A binder for this site on a bacterial PilT domain protein faces a mixed chemical problem. Helices present hydrophobic side chains among polar and charged ones, and a neighbouring loop carries acidic groups, so one binding surface has to suit both greasy patches and atoms that normally bond to water.

Target sequence: MGILVDANIYLAVILNEPEKIKIIEITQADDLISPAVLPFEIGNALSAMYKRNRLDKNQIIECYSIFQQIPIRLINVNVQTSLAIAADYGIYAYDAYYLEIAKRFKCSLMSLDNRMKEVASDLGIHLLEV

Starting binder, a 121-residue nanobody: EVQLVESGGGLVQPGGSLRLSCAASGSIPDIRFKAWYRQAPGKGRELVAGILSYGLTVYADSVKGRFTISRDNAKNTLYLQMNSLRPEDTAVYYCAFVTARNERGVANYYWGQGTLVTVSS

A model of the two together, with the target as the first chain:
Amino acid sequence: MGILVDANIYLAVILNEPEKIKIIEITQADDLISPAVLPFEIGNALSAMYKRNRLDKNQIIECYSIFQQIPIRLINVNVQTSLAIAADYGIYAYDAYYLEIAKRFKCSLMSLDNRMKEVASDLGIHLLEV
Amino acid sequence: EVQLVESGGGLVQPGGSLRLSCAASGSIPDIRFKAWYRQAPGKGRELVAGILSYGLTVYADSVKGRFTISRDNAKNTLYLQMNSLRPEDTAVYYCAFVTARNERGVANYYWGQGTLVTVSS
């Protein structure tokens, strides 16, 4: 019943990217699910934006505070199954964690990453388009 | 059944301010999203501002920095503070409360009757 949501969707919302309004309209009635590593992914992305001078120190801390307001069900991955997916499709493990959970829980996936969407479609995972 | 009643609309000069209120009454279900929409003559209804049940807000680019959405959960009331009003803000403003999806996958929208805001000299 939930939607599995990729880190780049959360980032689009907390950074006020053009897709934010549509993302909220599509997802606002649903429960959100993501791999338990999601907070670390968000932290890494915000830190990278600081290093690239896109955001200052106060901004990255505030963005993470906004992310923390979002109620997300964090799910532990099966790492061995995820690695098999990563090897079969030539993708990184962090992307495979999402695909593993979506397949195991039979939930829809939302992502802005074209490669993840291609692999998801091949695995029979339903995509929610932005 | 939930009933939504908007108030606070009216005629205002450019640069002025208005505060819209939306009072909810009746049997209020689990609401995930509370929002203000507006509809100008001859145009579709568009989202102006919204607030998710956990507090995150969204604003249309055209109103960002000028409008502020807020809520009082104890009074079941939603507000829209509209500052620096412009003629293009002229529209009927509608309050909407949107439910969580039920077992059949349906989320219900509850709408008020609308309140007219006119911005003109």

All structures and outcomes here are computed, and none has been checked by experiment. Residues are numbered sequentially along each chain, not by an antibody scheme. Each round mutates the parent sequence, meaning the best design so far, and is compared with it. Mutations are always in the binder.

## Round 1: position 58

What does V58->F, an aromatic ring in CDR2, do to the interface?

Result: The variant is predicted to bind more weakly. In the parent, V58 rests against target K20, I21 and I24, whereas the variant cannot be placed reliably on the target. The ring may be too bulky for this stretch of helix.

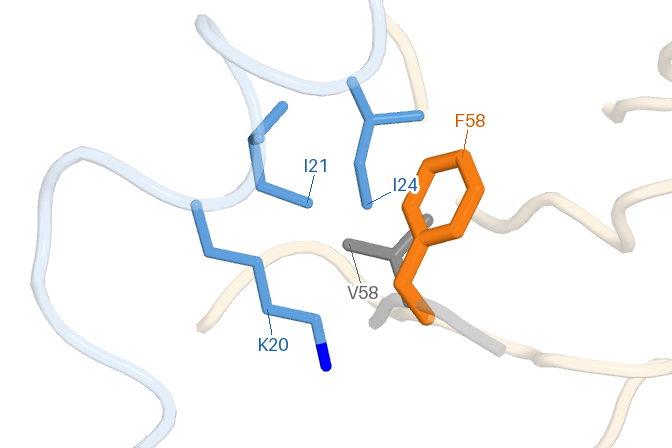
V58->F beside target K20, I21 and I24, with the old side chain gray, the new one orange and target residues blue. These views use one predicted model apiece and draw its polar contacts as dashes; a bond that most other predictions lack is treated as absent in the text.

## Round 2: position 101

How does R101->E, a charge reversal in CDR3, fare?

Result: It comes out far behind in the prediction. R101 lies against target A29 and D30, with a backbone-to-backbone hydrogen bond to A29 and a salt bridge to D30. No dependable binding geometry emerges for glutamate, which would presumably be repelled by that aspartate.

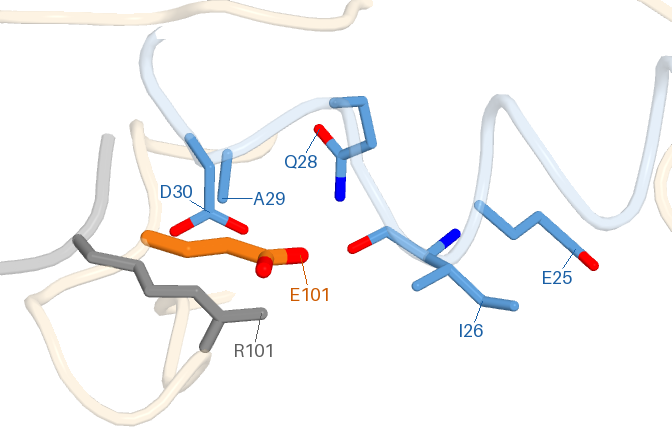
R101->E laid onto the earlier design's pose, near target E25, I26, Q28, A29 and D30.

## Round 3: position 32

What follows from R32->N in CDR1?

Result: The modelled interface deteriorates. R32 forms a salt bridge with target D31, and the variant's placement is uncertain. Asparagine is shorter and neutral, so it cannot supply that charge pairing.

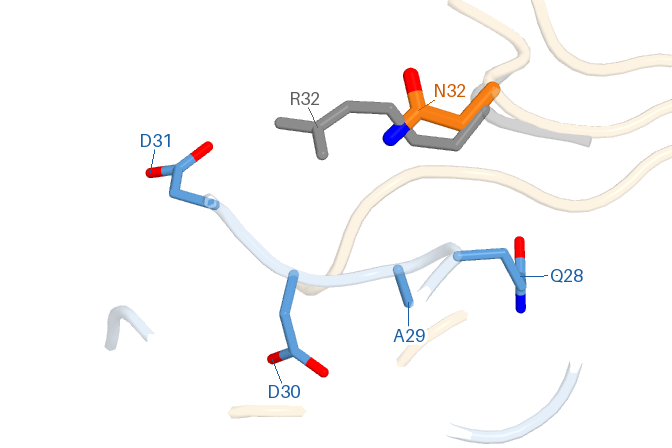
R32->N with target Q28, A29, D30 and D31.

## Round 4: positions 54 and 58

What happens when Y54->F and V58->F are made together in CDR2?

Result: The pair is predicted to bind far worse. Y54 normally lies against target Q69, I70 and P71, and V58 against K20, I21 and I24, but the double mutant finds no trustworthy pose. The drop exceeds that for V58->F alone, hinting that the tyrosine hydroxyl matters, although Y54->F is not tested by itself.

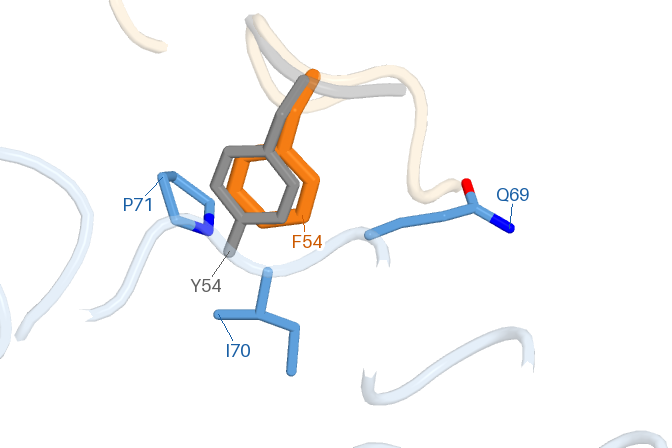
Y54->F with target Q69, I70 and P71.

## Round 5: position 32

How does the prediction respond to R32->Q in CDR1?

Result: The modelled interface deteriorates sharply. No reliable complex replaces the one with the salt bridge to target D31. Glutamine reaches further than asparagine but is equally uncharged, which suggests that polarity alone is not enough.

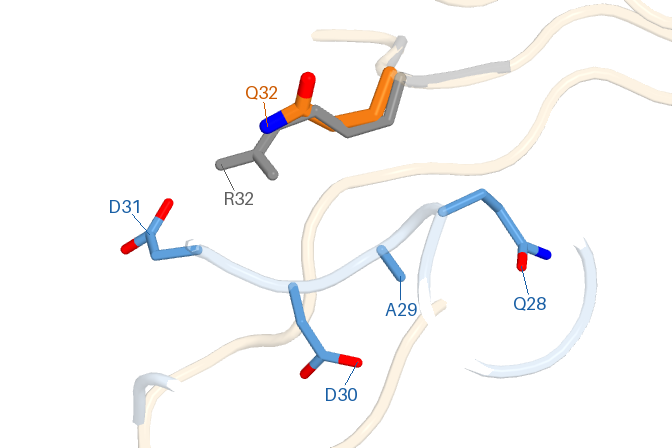
R32->Q with target Q28, A29, D30 and D31.

## Round 6: position 54

What is the effect of Y54->M, a flexible chain in CDR2?

Result: Binding is predicted to be much weaker. Tyrosine covers target Q69, I70 and P71, while the methionine variant has no well-defined position. Flat rings often sit well against proline, and a flexible chain may be a poor substitute.

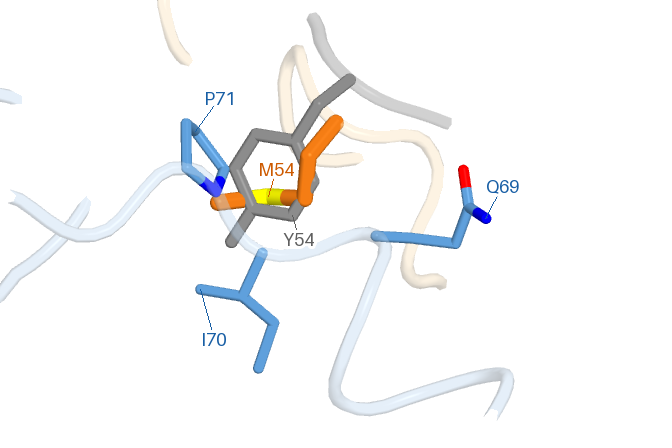
Y54->M with target Q69, I70 and P71.

## Round 7: position 59

How does Y59->E, which puts an acid in CDR2, compare?

Result: This variant comes out ahead in the prediction. Both tyrosine and glutamate only graze target I21, so local contacts do not explain the gain. Elsewhere, binder Y109 acquires a hydrogen bond to target Q28, which may contribute. Y59->E joins the parent sequence.

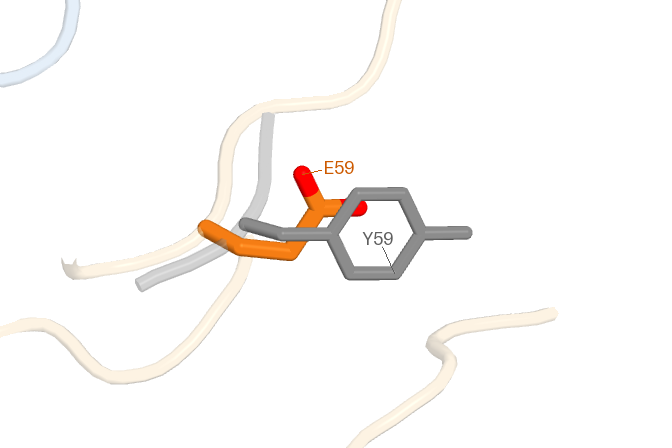
Y59->E, with no target residue close enough to be drawn.

## Round 8: positions 53 and 58

What do S53->N and V58->A do together in CDR2?

Result: The modelled interface improves. Position 53 makes no lasting contact with the target before or after. A58 keeps valine's contacts with target K20 and I21 but gives up I24. A smaller side chain may let the loop settle more comfortably, consistent with round 1, but neither mutation can be credited alone. Both are carried forward.

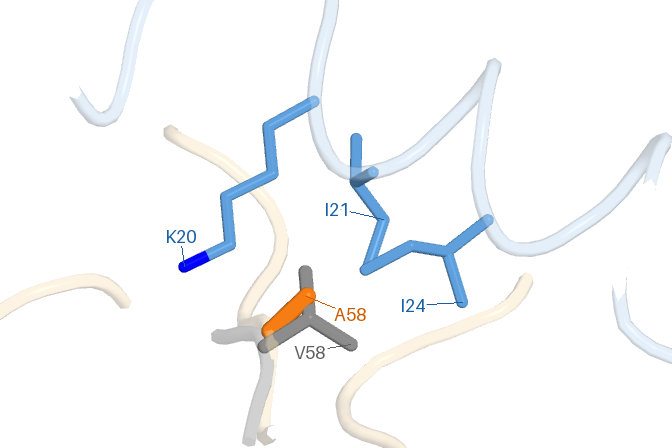
V58->A with target K20, I21 and I24.

## Round 9: position 101

What comes of R101->S, a small polar residue in CDR3?

Result: The variant is predicted to bind far more weakly. Serine holds none of arginine's contacts with target A29 and D30, not even the backbone hydrogen bond. The binder shifts, and its V98 leaves target Q28. Serine brings no repulsive charge, so the long, positive side chain itself appears to anchor this loop.

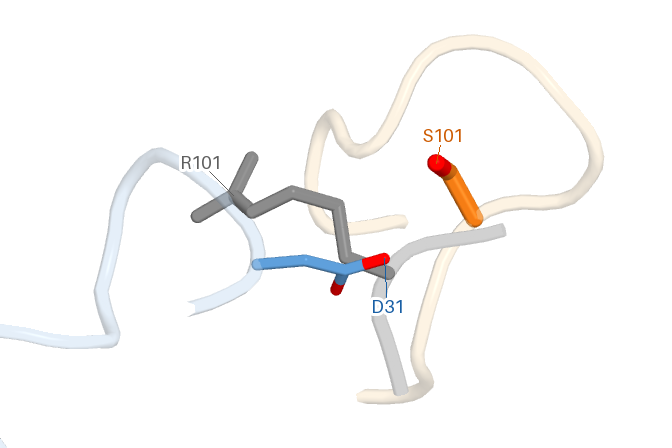
R101->S near target D31, with the old binder laid onto the new pose.

## Round 10: position 54

Where does Y54->L, a branched chain in CDR2, leave the design?

Result: It falls far behind in the prediction. The tyrosine's fit against target Q69, I70 and P71 gives way to an uncertain arrangement. As with methionine, hydrophobic character alone seems insufficient.

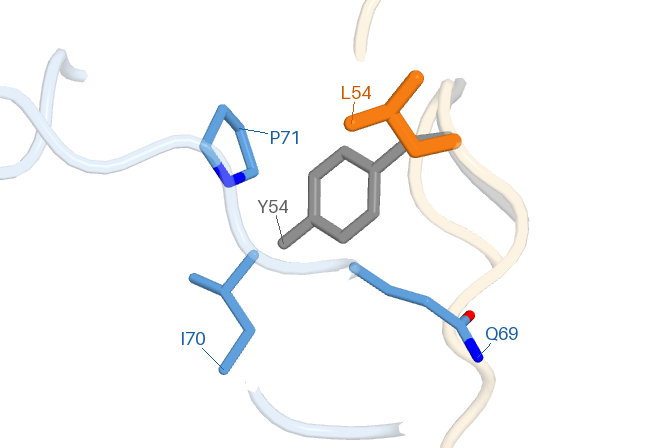
Y54->L with target Q69, I70 and P71.

## Round 11: position 98

What does V98->N, a polar amide in CDR3, bring?

Result: The variant is predicted to bind much more tightly. V98 presses against target Q28, whereas N98 only brushes it, and binder Y109 loses its hydrogen bond to Q28. These contacts do not account for the gain. An amide may suit the polar surroundings or the loop's shape better, but that is conjecture. V98->N enters the parent sequence.

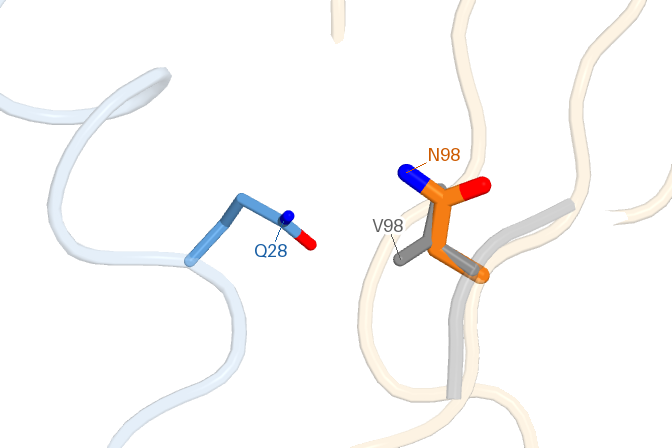
V98->N with target Q28.

## Round 12: positions 32 and 105

How does R32->N in CDR1 fare alongside G105->I in CDR3?

Result: The modelled interface is far worse. In the current parent, R32 hydrogen-bonds to the backbone of target Q28 and D30 and pairs with D31. N32 keeps only the Q28 bond, and position 105 has no stable target contact either way. Binder Y37 gains a hydrogen bond to target E25, and N98 now touches and bonds to Q28, without making up the difference. Losing arginine is a likely cause, given rounds 3 and 5, though replacing glycine may also cost something.

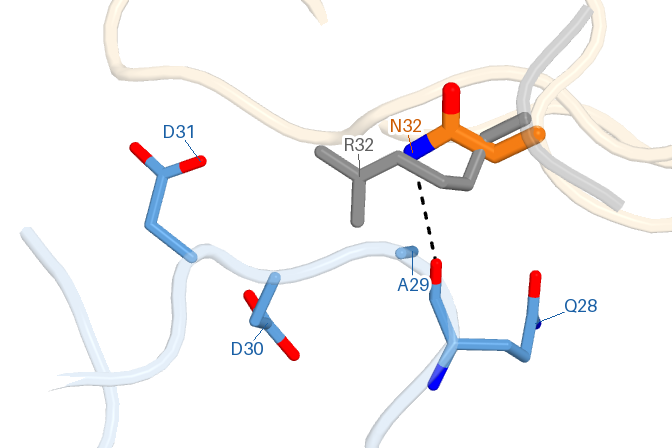
R32->N with target Q28, A29, D30 and D31.

## Round 13: position 52

What changes with L52->H in CDR2?

Result: Predicted binding is worse. Leucine touches target I24 and Q28, but histidine keeps only I24. Binder L56 also loses target V13 and I24, and R32 its bond to the Q28 backbone, although A58 gains contact with I24 and N98 with Q28. A rigid, polar ring probably disturbs the hydrophobic cluster around target I24.

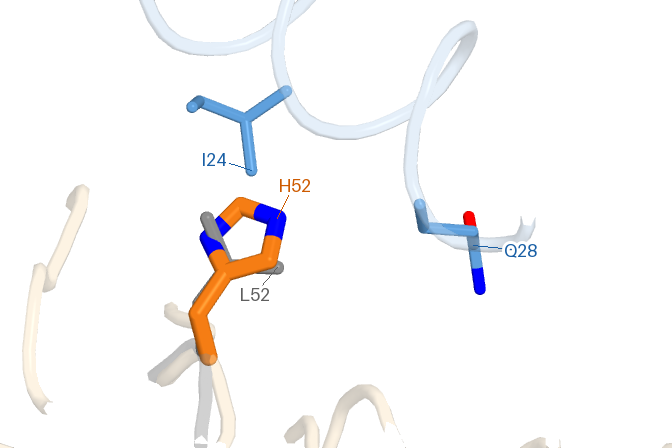
L52->H with target I24 and Q28.

## Round 14: position 33

How does F33->R, an added positive charge in CDR1, turn out?

Result: It is predicted to bind much worse. F33 sits against target I24 and Q28. Arginine stays on Q28 and adds a hydrogen bond to it, but loses I24. Covering that isoleucine with a nonpolar group appears to be worth more than the new bond.

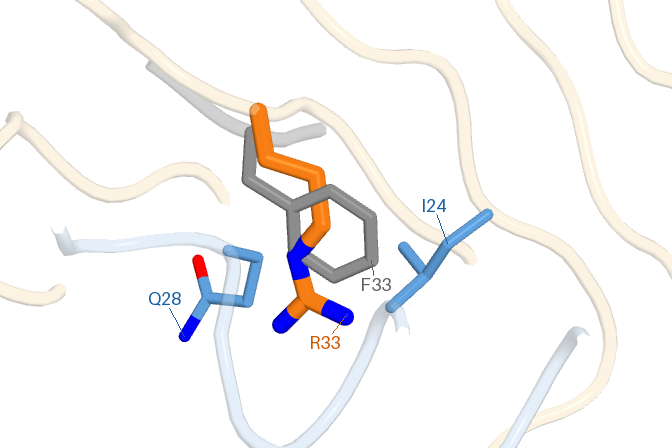
F33->R with target I24 and Q28.

## Round 15: position 100

What is the outcome of A100->W, a large ring in CDR3?

Result: The modelled interface deteriorates greatly. Alanine scarcely reaches target A29, while tryptophan lies against D31. Binder R32 loses its salt bridge to D31, and L56 its contact with target V13. New contacts from binder R32, N98 and Y109 to target Q28 do not compensate. The ring probably crowds out the charge pair.

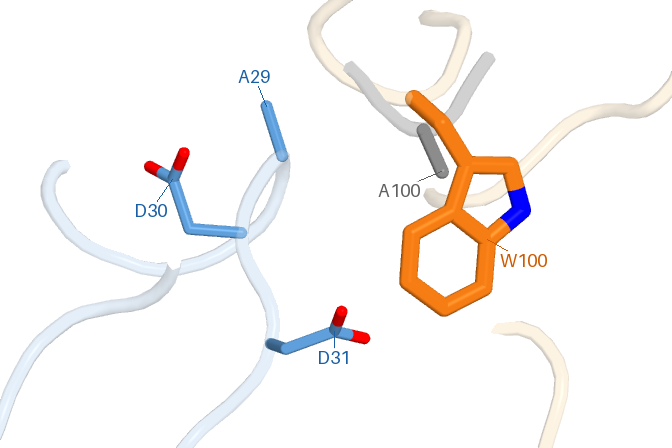
A100->W with target A29, D30 and D31.

## Round 16: position 54

What does Y54->A, a methyl side chain in CDR2, do?

Result: The variant comes out far behind in the prediction. Where tyrosine spans target Q69, I70 and P71, alanine makes only glancing contact with Q69, and nearby binder L56 loses target V13. The ring seems both to cover its own patch and to steady the loop.

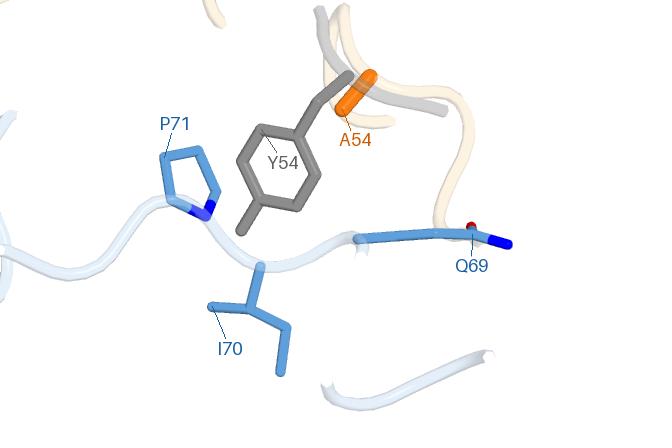
Y54->A with target Q69, I70 and P71.

## What the predictions favor

The best design comes from round 11 and carries S53->N, V58->A, Y59->E and V98->N. Its interface is confidently modelled, and it is predicted to bind far better than the starting nanobody.

Final sequence: EVQLVESGGGLVQPGGSLRLSCAASGSIPDIRFKAWYRQAPGKGRELVAGILNYGLTAEADSVKGRFTISRDNAKNTLYLQMNSLRPEDTAVYYCAFNTARNERGVANYYWGQGTLVTVSS

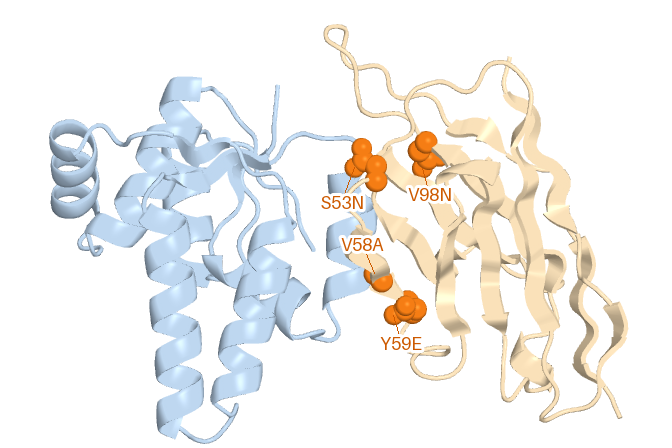
The final complex, with the target pale blue, the binder pale orange and side chains that differ from the start as orange spheres.

At the target's acidic loop, the predictions favor arginine at binder positions 32 and 101, pairing with D31 and D30 respectively. Along the helices they favor nonpolar cover: binder F33 and L52 on target I24 and Q28, supported by L56 on V13 and I24 and by framework L47 on I21 and E25. Binder T57 adds a backbone hydrogen bond to target K20. Against target Q69, I70 and P71, tyrosine at binder position 54 beats every replacement tried.

Small residues seem to suit binder positions 58 and 100, while E59 and N98 are favored for reasons the contacts leave unclear. The predictions argue against removing either arginine's charge, putting bulky rings at 58 or 100, replacing Y54, and trading hydrophobic cover of target I24 for polar groups, even when a new hydrogen bond comes with the trade.